Mutations in an antibody Fv directed at a bacterial DUF2249 domain-containing protein

Target, a bacterial DUF2249 domain-containing protein: MSDTEQVLDVRNEPPFRRHELIFRTYQALQPGEGFLLVNDHDPKPLYYQFSAEHAGEFTWDYVETGPDVWRVRIGRTAP

Starting Fv: VH: EVQLQQSGAELVRPGASVKLSCTASGFTVSSSYSHWVKQRPEQGLEWIGRIYNLFGTTRYAPKFQDKATITADTSSNTAYLQLSSLTSEDTAVYYCTRDGLFDEKPEFYWGQGTTLTVSS VL: DIQMTQTTSSLSASLGDRVTISCRASQDIKDVLNWYQQKPDGTVKLLIYYADNLDSGVPSRFSGSGSGTDYSLTISNLEQEDIATYFCQQLKGGVHTFGGGTKVEIK

Backbone model:
Amino acid sequence: MSDTEQVLDVRNEPPFRRHELIFRTYQALQPGEGFLLVNDHDPKPLYYQFSAEHAGEFTWDYVETGPDVWRVRIGRTAP
Amino acid sequence: EVQLQQSGAELVRPGASVKLSCTASGFTVSSSYSHWVKQRPEQGLEWIGRIYNLFGTTRYAPKFQDKATITADTSSNTAYLQLSSLTSEDTAVYYCTRDGLFDEKPEFYWGQGTTLTVSS
Amino acid sequence: DIQMTQTTSSLSASLGDRVTISCRASQDIKDVLNWYQQKPDGTVKLLIYYADNLDSGVPSRFSGSGSGTDYSLTISNLEQEDIATYFCQQLKGGVHTFGGGTKVEIK
Repeated sequence: MSDTEQVLDVRNEPPFRRHELIFRTYQALQPGEGFLLVNDHDPKPLYYQFSAEHAGEFTWDYVETGPDVWRVRIGRTAP
Repeated sequence: EVQLQQSGAELVRPGASVKLSCTASGFTVSSSYSHWVKQRPEQGLEWIGRIYNLFGTTRYAPKFQDKATITADTSSNTAYLQLSSLTSEDTAVYYCTRDGLFDEKPEFYWGQGTTLTVSS
Repeated sequence: DIQMTQTTSSLSASLGDRVTISCRASQDIKDVLNWYQQKPDGTVKLLIYYADNLDSGVPSRFSGSGSGTDYSLTISNLEQEDIATYFCQQLKGGVHTFGGGTKVEIK
């Protein structure tokens, strides 16, 4: 049941706030939970940082791939 | 300008503990990571572990899990490496590094290194 | 742990030469690899992040390439200030391992 998936839309946030908002949201997830990140460009640098710092702990699924709107489902791995 | 300033050289005896520090200036991204790296001439660079500065969550290389403790103090923008039960194998230069995303650009900074000498 | 191998531990080249330093991973690291320069005084700085992105302020004679398990750092026109040891580091695995380093000298 994921009818109430959390959405984090950072498109109107100043760039310096986006990273903290994303990681605060990620940190609050329970195992198996996720949120939908909405961004105005490919968040590939963020993917690299998750890969480097949270290997084996996160999931990453592109839902929409631009050109104007990018949606990525970011989650914590289930046990 | 971003700078990582590490604490001064240490000369300590075997069996003691030491706490090294690394203070960031000109860099205030709260969602950044502090890493520690050991360098010995014959062994190259070894990653010790890292801390997520905001929440204090850590990850260690298995080799260092019983040797090293990494902490951070966000109010002073400082990360620490504590090394316990020191032996001659702990004699090395220790670097701190800090990485994060600024304006969605990855940033990776290195401190100047701290020389630790463990001598009886 | 993912092992990183820099087969060449040292090399000598002339000013103006094109120098290529190789780094091989024990498994696919998906371009999550950085290159660093360590000067003789111990100062370390980032050159290339995530395989092929040139860091700000790094001279354009430096470039990174490769994918999968095989990566390279190239200096297109070797200069005196490039005397240093060059390290790769993979960040894909939970333990961020380094290559053994390649020392570059100018003859």

The site comprised mainly two helical stretches of the target, H19 to Q27 and P45 to E53, together with loop residues H41 and H54 to E57. Antibody residues are marked HC (heavy chain) or LC (light chain) and numbered sequentially along each chain; unmarked residues belong to the target. All structures and binding changes were computed predictions, not measurements. Each round mutated the best design so far, termed the template.

Round 1 changed L to R at HC position 101, where the CDR-H3 leucine lay against H19, P45, L46 and Q49. Against the template, the mutation likely lost on binding. The variant could not be placed reliably on the target. A long, charged side chain probably suited this partly nonpolar patch poorly.

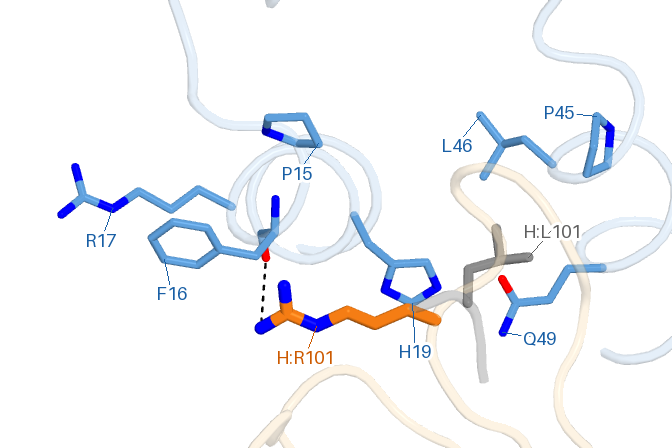
L to R at HC position 101, with the old side chain gray, the new one orange and target residues, including H19, P45, L46 and Q49, blue. Dashes in these pictures mark polar contacts in a single prediction; the description keeps to bonds found in a majority of the models.

Round 2 changed P to L at HC position 106, a CDR-H3 contact with P45. Predicted affinity held steady, and the template was retained. The leucine reached Y48 and Q49, and LC Y49 and LC N53 also met Y48. These gains may have been offset by lost contacts, including hydrogen bonds to E20 and the A55 backbone.

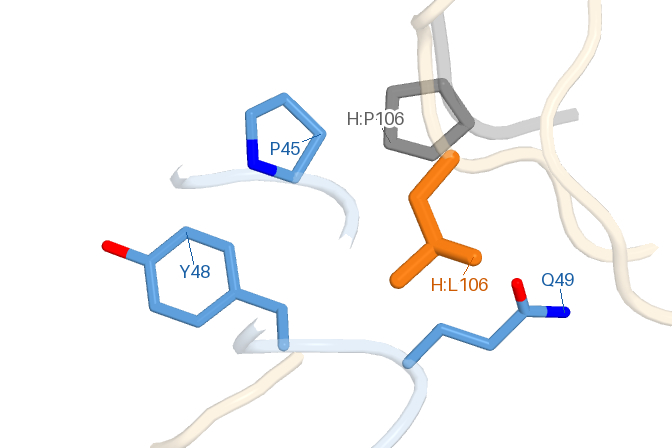
P to L at HC position 106, with target P45, Y48 and Q49.

Round 3 combined L to I at HC position 54 with Y to R at LC position 50, K to Y at LC 92 and G to I at LC 94. LC Y50 had rested on Y48, while the others only grazed E20, S51 or A55. This variant was predicted to bind far more weakly than the template. It gave no dependable bound structure. Lost aromatic packing on Y48 was one possible cause, but no mutation was isolated.

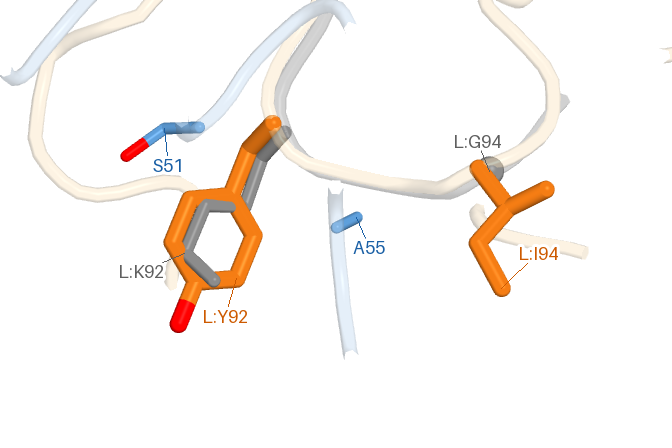
K to Y at LC 92 and G to I at LC 94, overlaid on the template's pose near target S51 and A55.

Round 4 changed V to Y at LC position 32, where the CDR-L1 valine touched Y48. The modelled hold on the target became much looser. No binding geometry was well defined; the larger ring may have lacked room beside Y48.

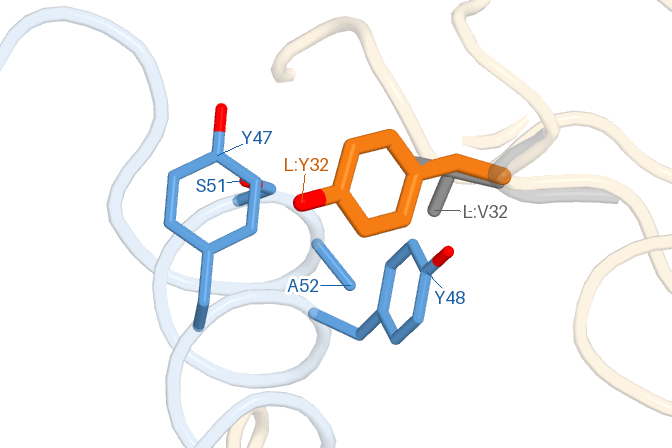
V to Y at LC position 32, overlaid on the template's pose near target Y47, Y48, S51 and A52.

Round 5 introduced Y to F at HC position 33, Y to L at HC 52, A to T at LC 51 and H to K at LC 96. HC Y33 had contacted Q49 and E53 and hydrogen-bonded to H54, HC Y52 had met F23, and LC H96 had bonded to the A52 backbone. LC A51 had no stable contact. With these mutations, the Fv likely ranked far below the template as a binder. Its placement was uncertain, and the loss of a hydroxyl and two rings from the interface may have contributed.

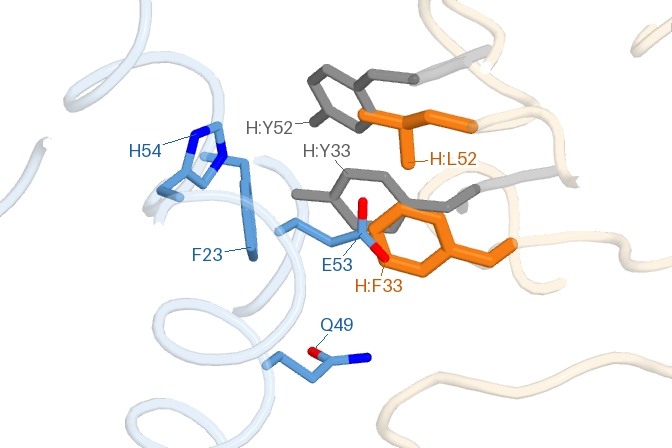
Y to F at HC 33 and Y to L at HC 52, with target F23, Q49, E53 and H54.

Round 6 changed F to Y at HC position 55, whose CDR-H2 ring lay on Q27. The variant was about equal to the template in predicted binding and was not adopted. The tyrosine still lay on Q27, and its hydroxyl apparently found no useful partner.

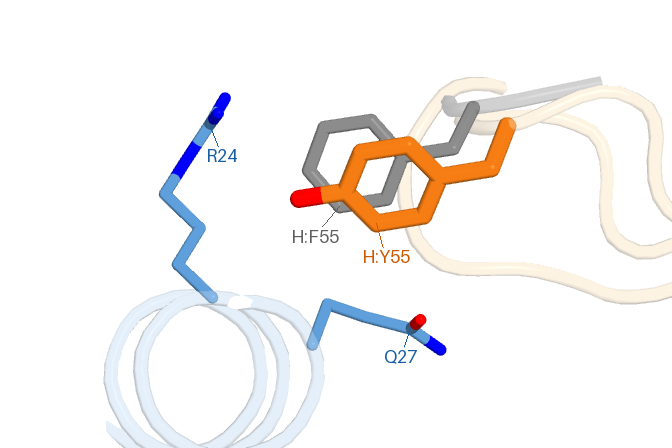
F to Y at HC position 55, with target R24 and Q27.

Round 7 changed L to N at HC position 101, the contact with H19, P45, L46 and Q49. The mutation likely lost to the template on binding. No reliable complex emerged. Asparagine is neutral and close to leucine in size, so this result and the arginine together suggested a need for nonpolar character.

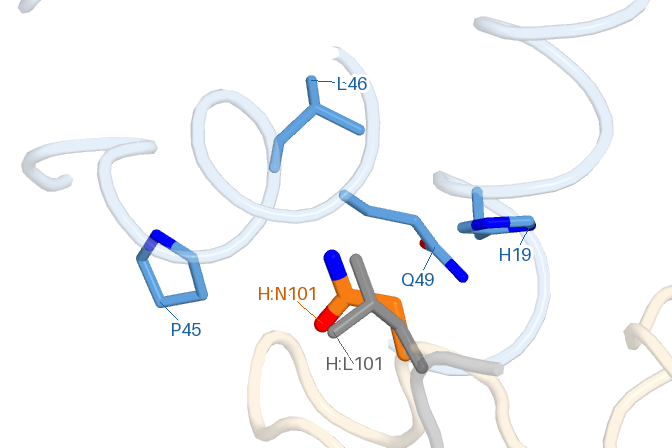
L to N at HC position 101, with target H19, P45, L46 and Q49.

Round 8 changed D to N at HC position 99, where the CDR-H3 aspartate sat near E53. Predicted affinity improved, and the variant became the template. The asparagine made only marginal contact with Q49 and E53, while contacts elsewhere with H19 and P15 were lost. The benefit therefore probably came from removing repulsion between two carboxylates while preserving side-chain shape.

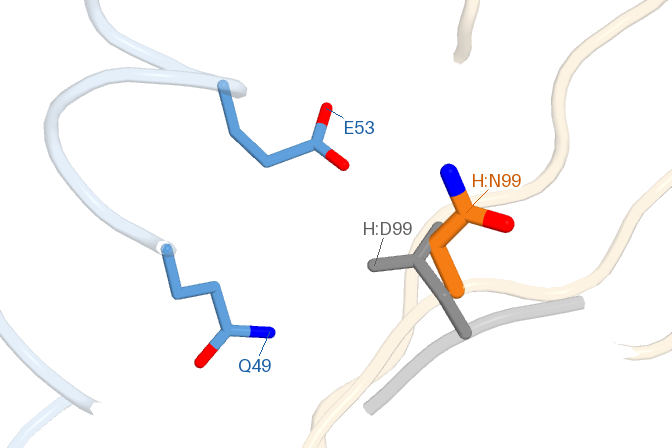
D to N at HC position 99, with target Q49 and E53.

Round 9 changed Y to F at HC position 52, a CDR-H2 residue that lay on Q27 in this template. The variant was computed to bind more strongly and was carried forward. The phenylalanine settled against F23 and H54, and HC N99 gained a hydrogen bond to E53. Removing the hydroxyl plausibly let the ring sit more comfortably among aromatic neighbors.

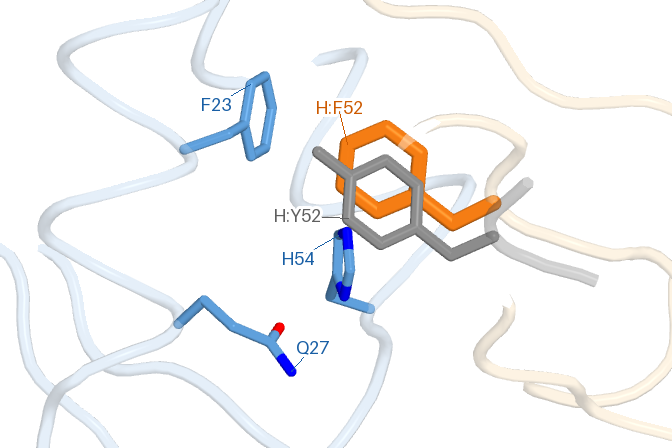
Y to F at HC position 52, with target F23, Q27 and H54.

Round 10 applied V to Y at LC position 32 to the updated template, in which the valine still touched Y48. The predicted hold was again much looser. The bound arrangement remained unresolved, consistent with crowding that the HC mutations had not relieved.

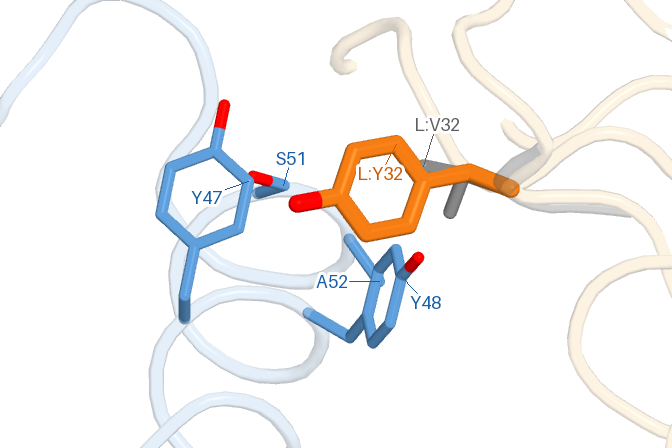
V to Y at LC position 32, superimposed on the template's pose beside target Y47, Y48, S51 and A52.

Round 11 made four HC mutations: S to D at position 31, R to E at 50, F to P at 55 and F to N at 102. HC S31 had skimmed H19, E20 and F23, and HC R50 had formed a salt bridge and a backbone hydrogen bond with E53. HC F55 had covered F23, R24 and Q27, while HC F102 had no persistent contact. The variant likely ranked far below the template as a binder. The Fv shifted, with HC D31 forming a salt bridge to R24 and HC N102 a hydrogen bond to H19. However, HC E50 put a negative charge beside E53 and HC P55 hardly reached Q27, which probably outweighed those gains.

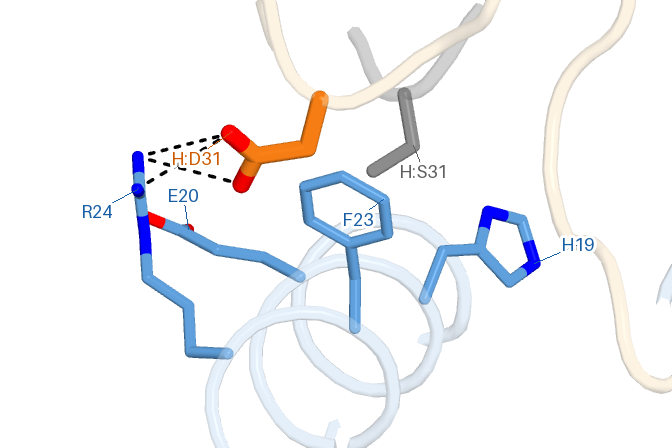
S to D at HC position 31, with target H19, E20, F23 and R24.

Round 12 combined S to T at HC position 30, E to N at HC 104, D to K at LC 31 and V to Y at LC 32. HC S30 had hydrogen-bonded to E20 and HC E104 to H41; both LC residues bordered Y48. The variant was predicted to be a much weaker binder than the template. It could not be positioned with confidence. LC Y32 had been damaging alone, so little could be inferred about the other mutations.

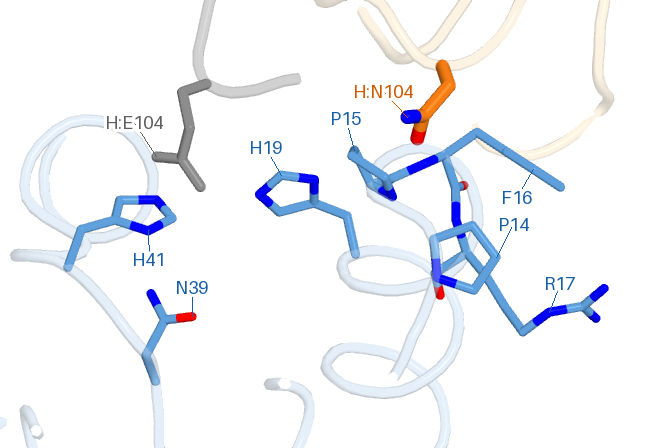
E to N at HC position 104, overlaid on the template's pose near target residues including P15, H19, N39 and H41.

Round 13 introduced L to I at HC position 101, P to L at HC 106, K to Y at LC 92 and G to Y at LC 94. HC L101 had contacted H19, P45, L46 and Q49, HC P106 now had no stable partner, and both LC residues grazed A55. Against the template, the set likely won on binding, and all four mutations were kept. HC I101 preserved the leucine's contacts, HC L106 met Y48 and Q49, and LC Y92 rested on A55; LC Y94 made no lasting contact. HC N99 gained a hydrogen bond to Q49, and LC Y49 replaced LC V32 against Y48. Broader nonpolar packing may explain the gain, though no single mutation could be credited and HC L106 alone had tied on an earlier template.

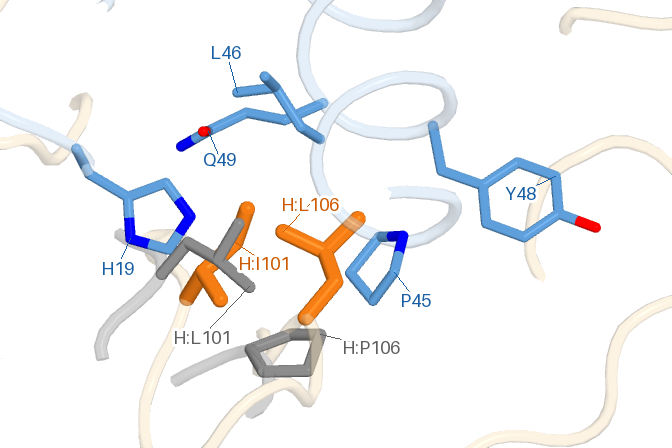
L to I at HC 101 and P to L at HC 106, with target H19, P45, L46, Y48 and Q49.

Round 14 combined F to W at HC position 52, L to F at HC 54, G to S at HC 100 and Y to W at LC 50. The HC residues had touched F23, E20 and, faintly, Q49, respectively. LC Y50 had hydrogen-bonded to Y47 and lain against Y48 and S51. Predicted affinity declined. HC W52 spread across F23, Y26, Q27 and H54, and HC F54 met R24, but LC W50 lacked the bond to Y47 and LC N53 lost one to Y48. The larger rings may have disturbed the surrounding fit despite adding contacts.

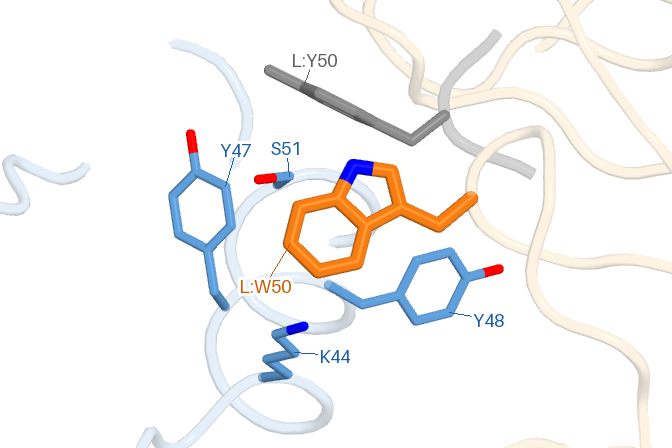
Y to W at LC position 50, with target K44, Y47, Y48 and S51.

Round 15 introduced R to F at HC position 50, R to H at HC 59, L to F at HC 106 and Y to V at LC framework position 49. The arginines had formed salt bridges with E53 and E57, respectively, and the other two residues had contacted Y48. This variant was expected to bind far more weakly than the template. No trustworthy complex was obtained. Removing both positive charges was a plausible cause, but could not be separated from the changes around Y48.

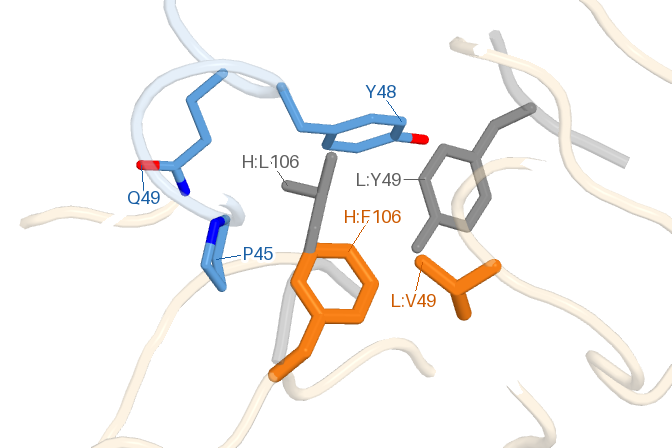
L to F at HC 106 and Y to V at LC 49, with target P45, Y48 and Q49.

The best design was the round 13 variant, which ranked far above the starting Fv in predicted binding and had a confidently modelled interface. It carried HC F52, HC N99, HC I101, HC L106, LC Y92 and LC Y94.

Final Fv: VH: EVQLQQSGAELVRPGASVKLSCTASGFTVSSSYSHWVKQRPEQGLEWIGRIFNLFGTTRYAPKFQDKATITADTSSNTAYLQLSSLTSEDTAVYYCTRNGIFDEKLEFYWGQGTTLTVSS VL: DIQMTQTTSSLSASLGDRVTISCRASQDIKDVLNWYQQKPDGTVKLLIYYADNLDSGVPSRFSGSGSGTDYSLTISNLEQEDIATYFCQQLYGYVHTFGGGTKVEIK

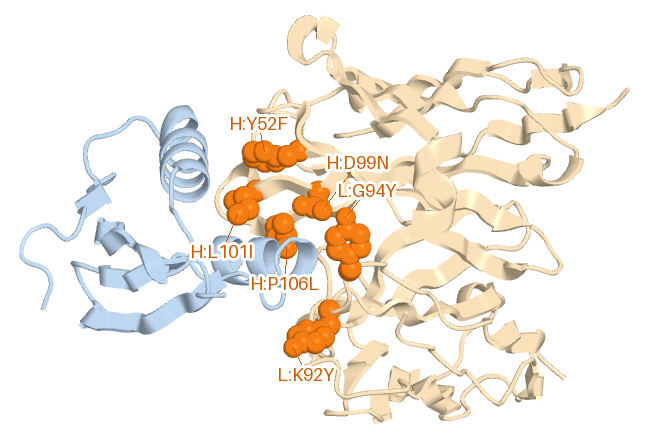
The final complex, with the target pale blue, the binder pale orange and side chains that differ from the start as orange spheres.

Overall, the predictions favored positive or neutral polar partners for the target's acidic residues: HC R50, HC H35 and HC N99 around E53, and HC R59 beside E57. They favored aromatic rings around F23, with phenylalanine at HC 52, either phenylalanine or tyrosine at HC 55, and HC Y33 also bonding to H54. Along the helix beginning at P45, the preferred design placed a branched nonpolar residue at HC 101, surrounded Y48 with HC L106, LC Y49, LC Y50 and LC N53, and covered A52 and the nearby A55 with LC L91 and LC Y92. The predictions argued against negative charge near E53, polar or charged residues at HC 101 and tyrosine at LC 32. Less directly, they also disfavored enlarging several interface side chains at once.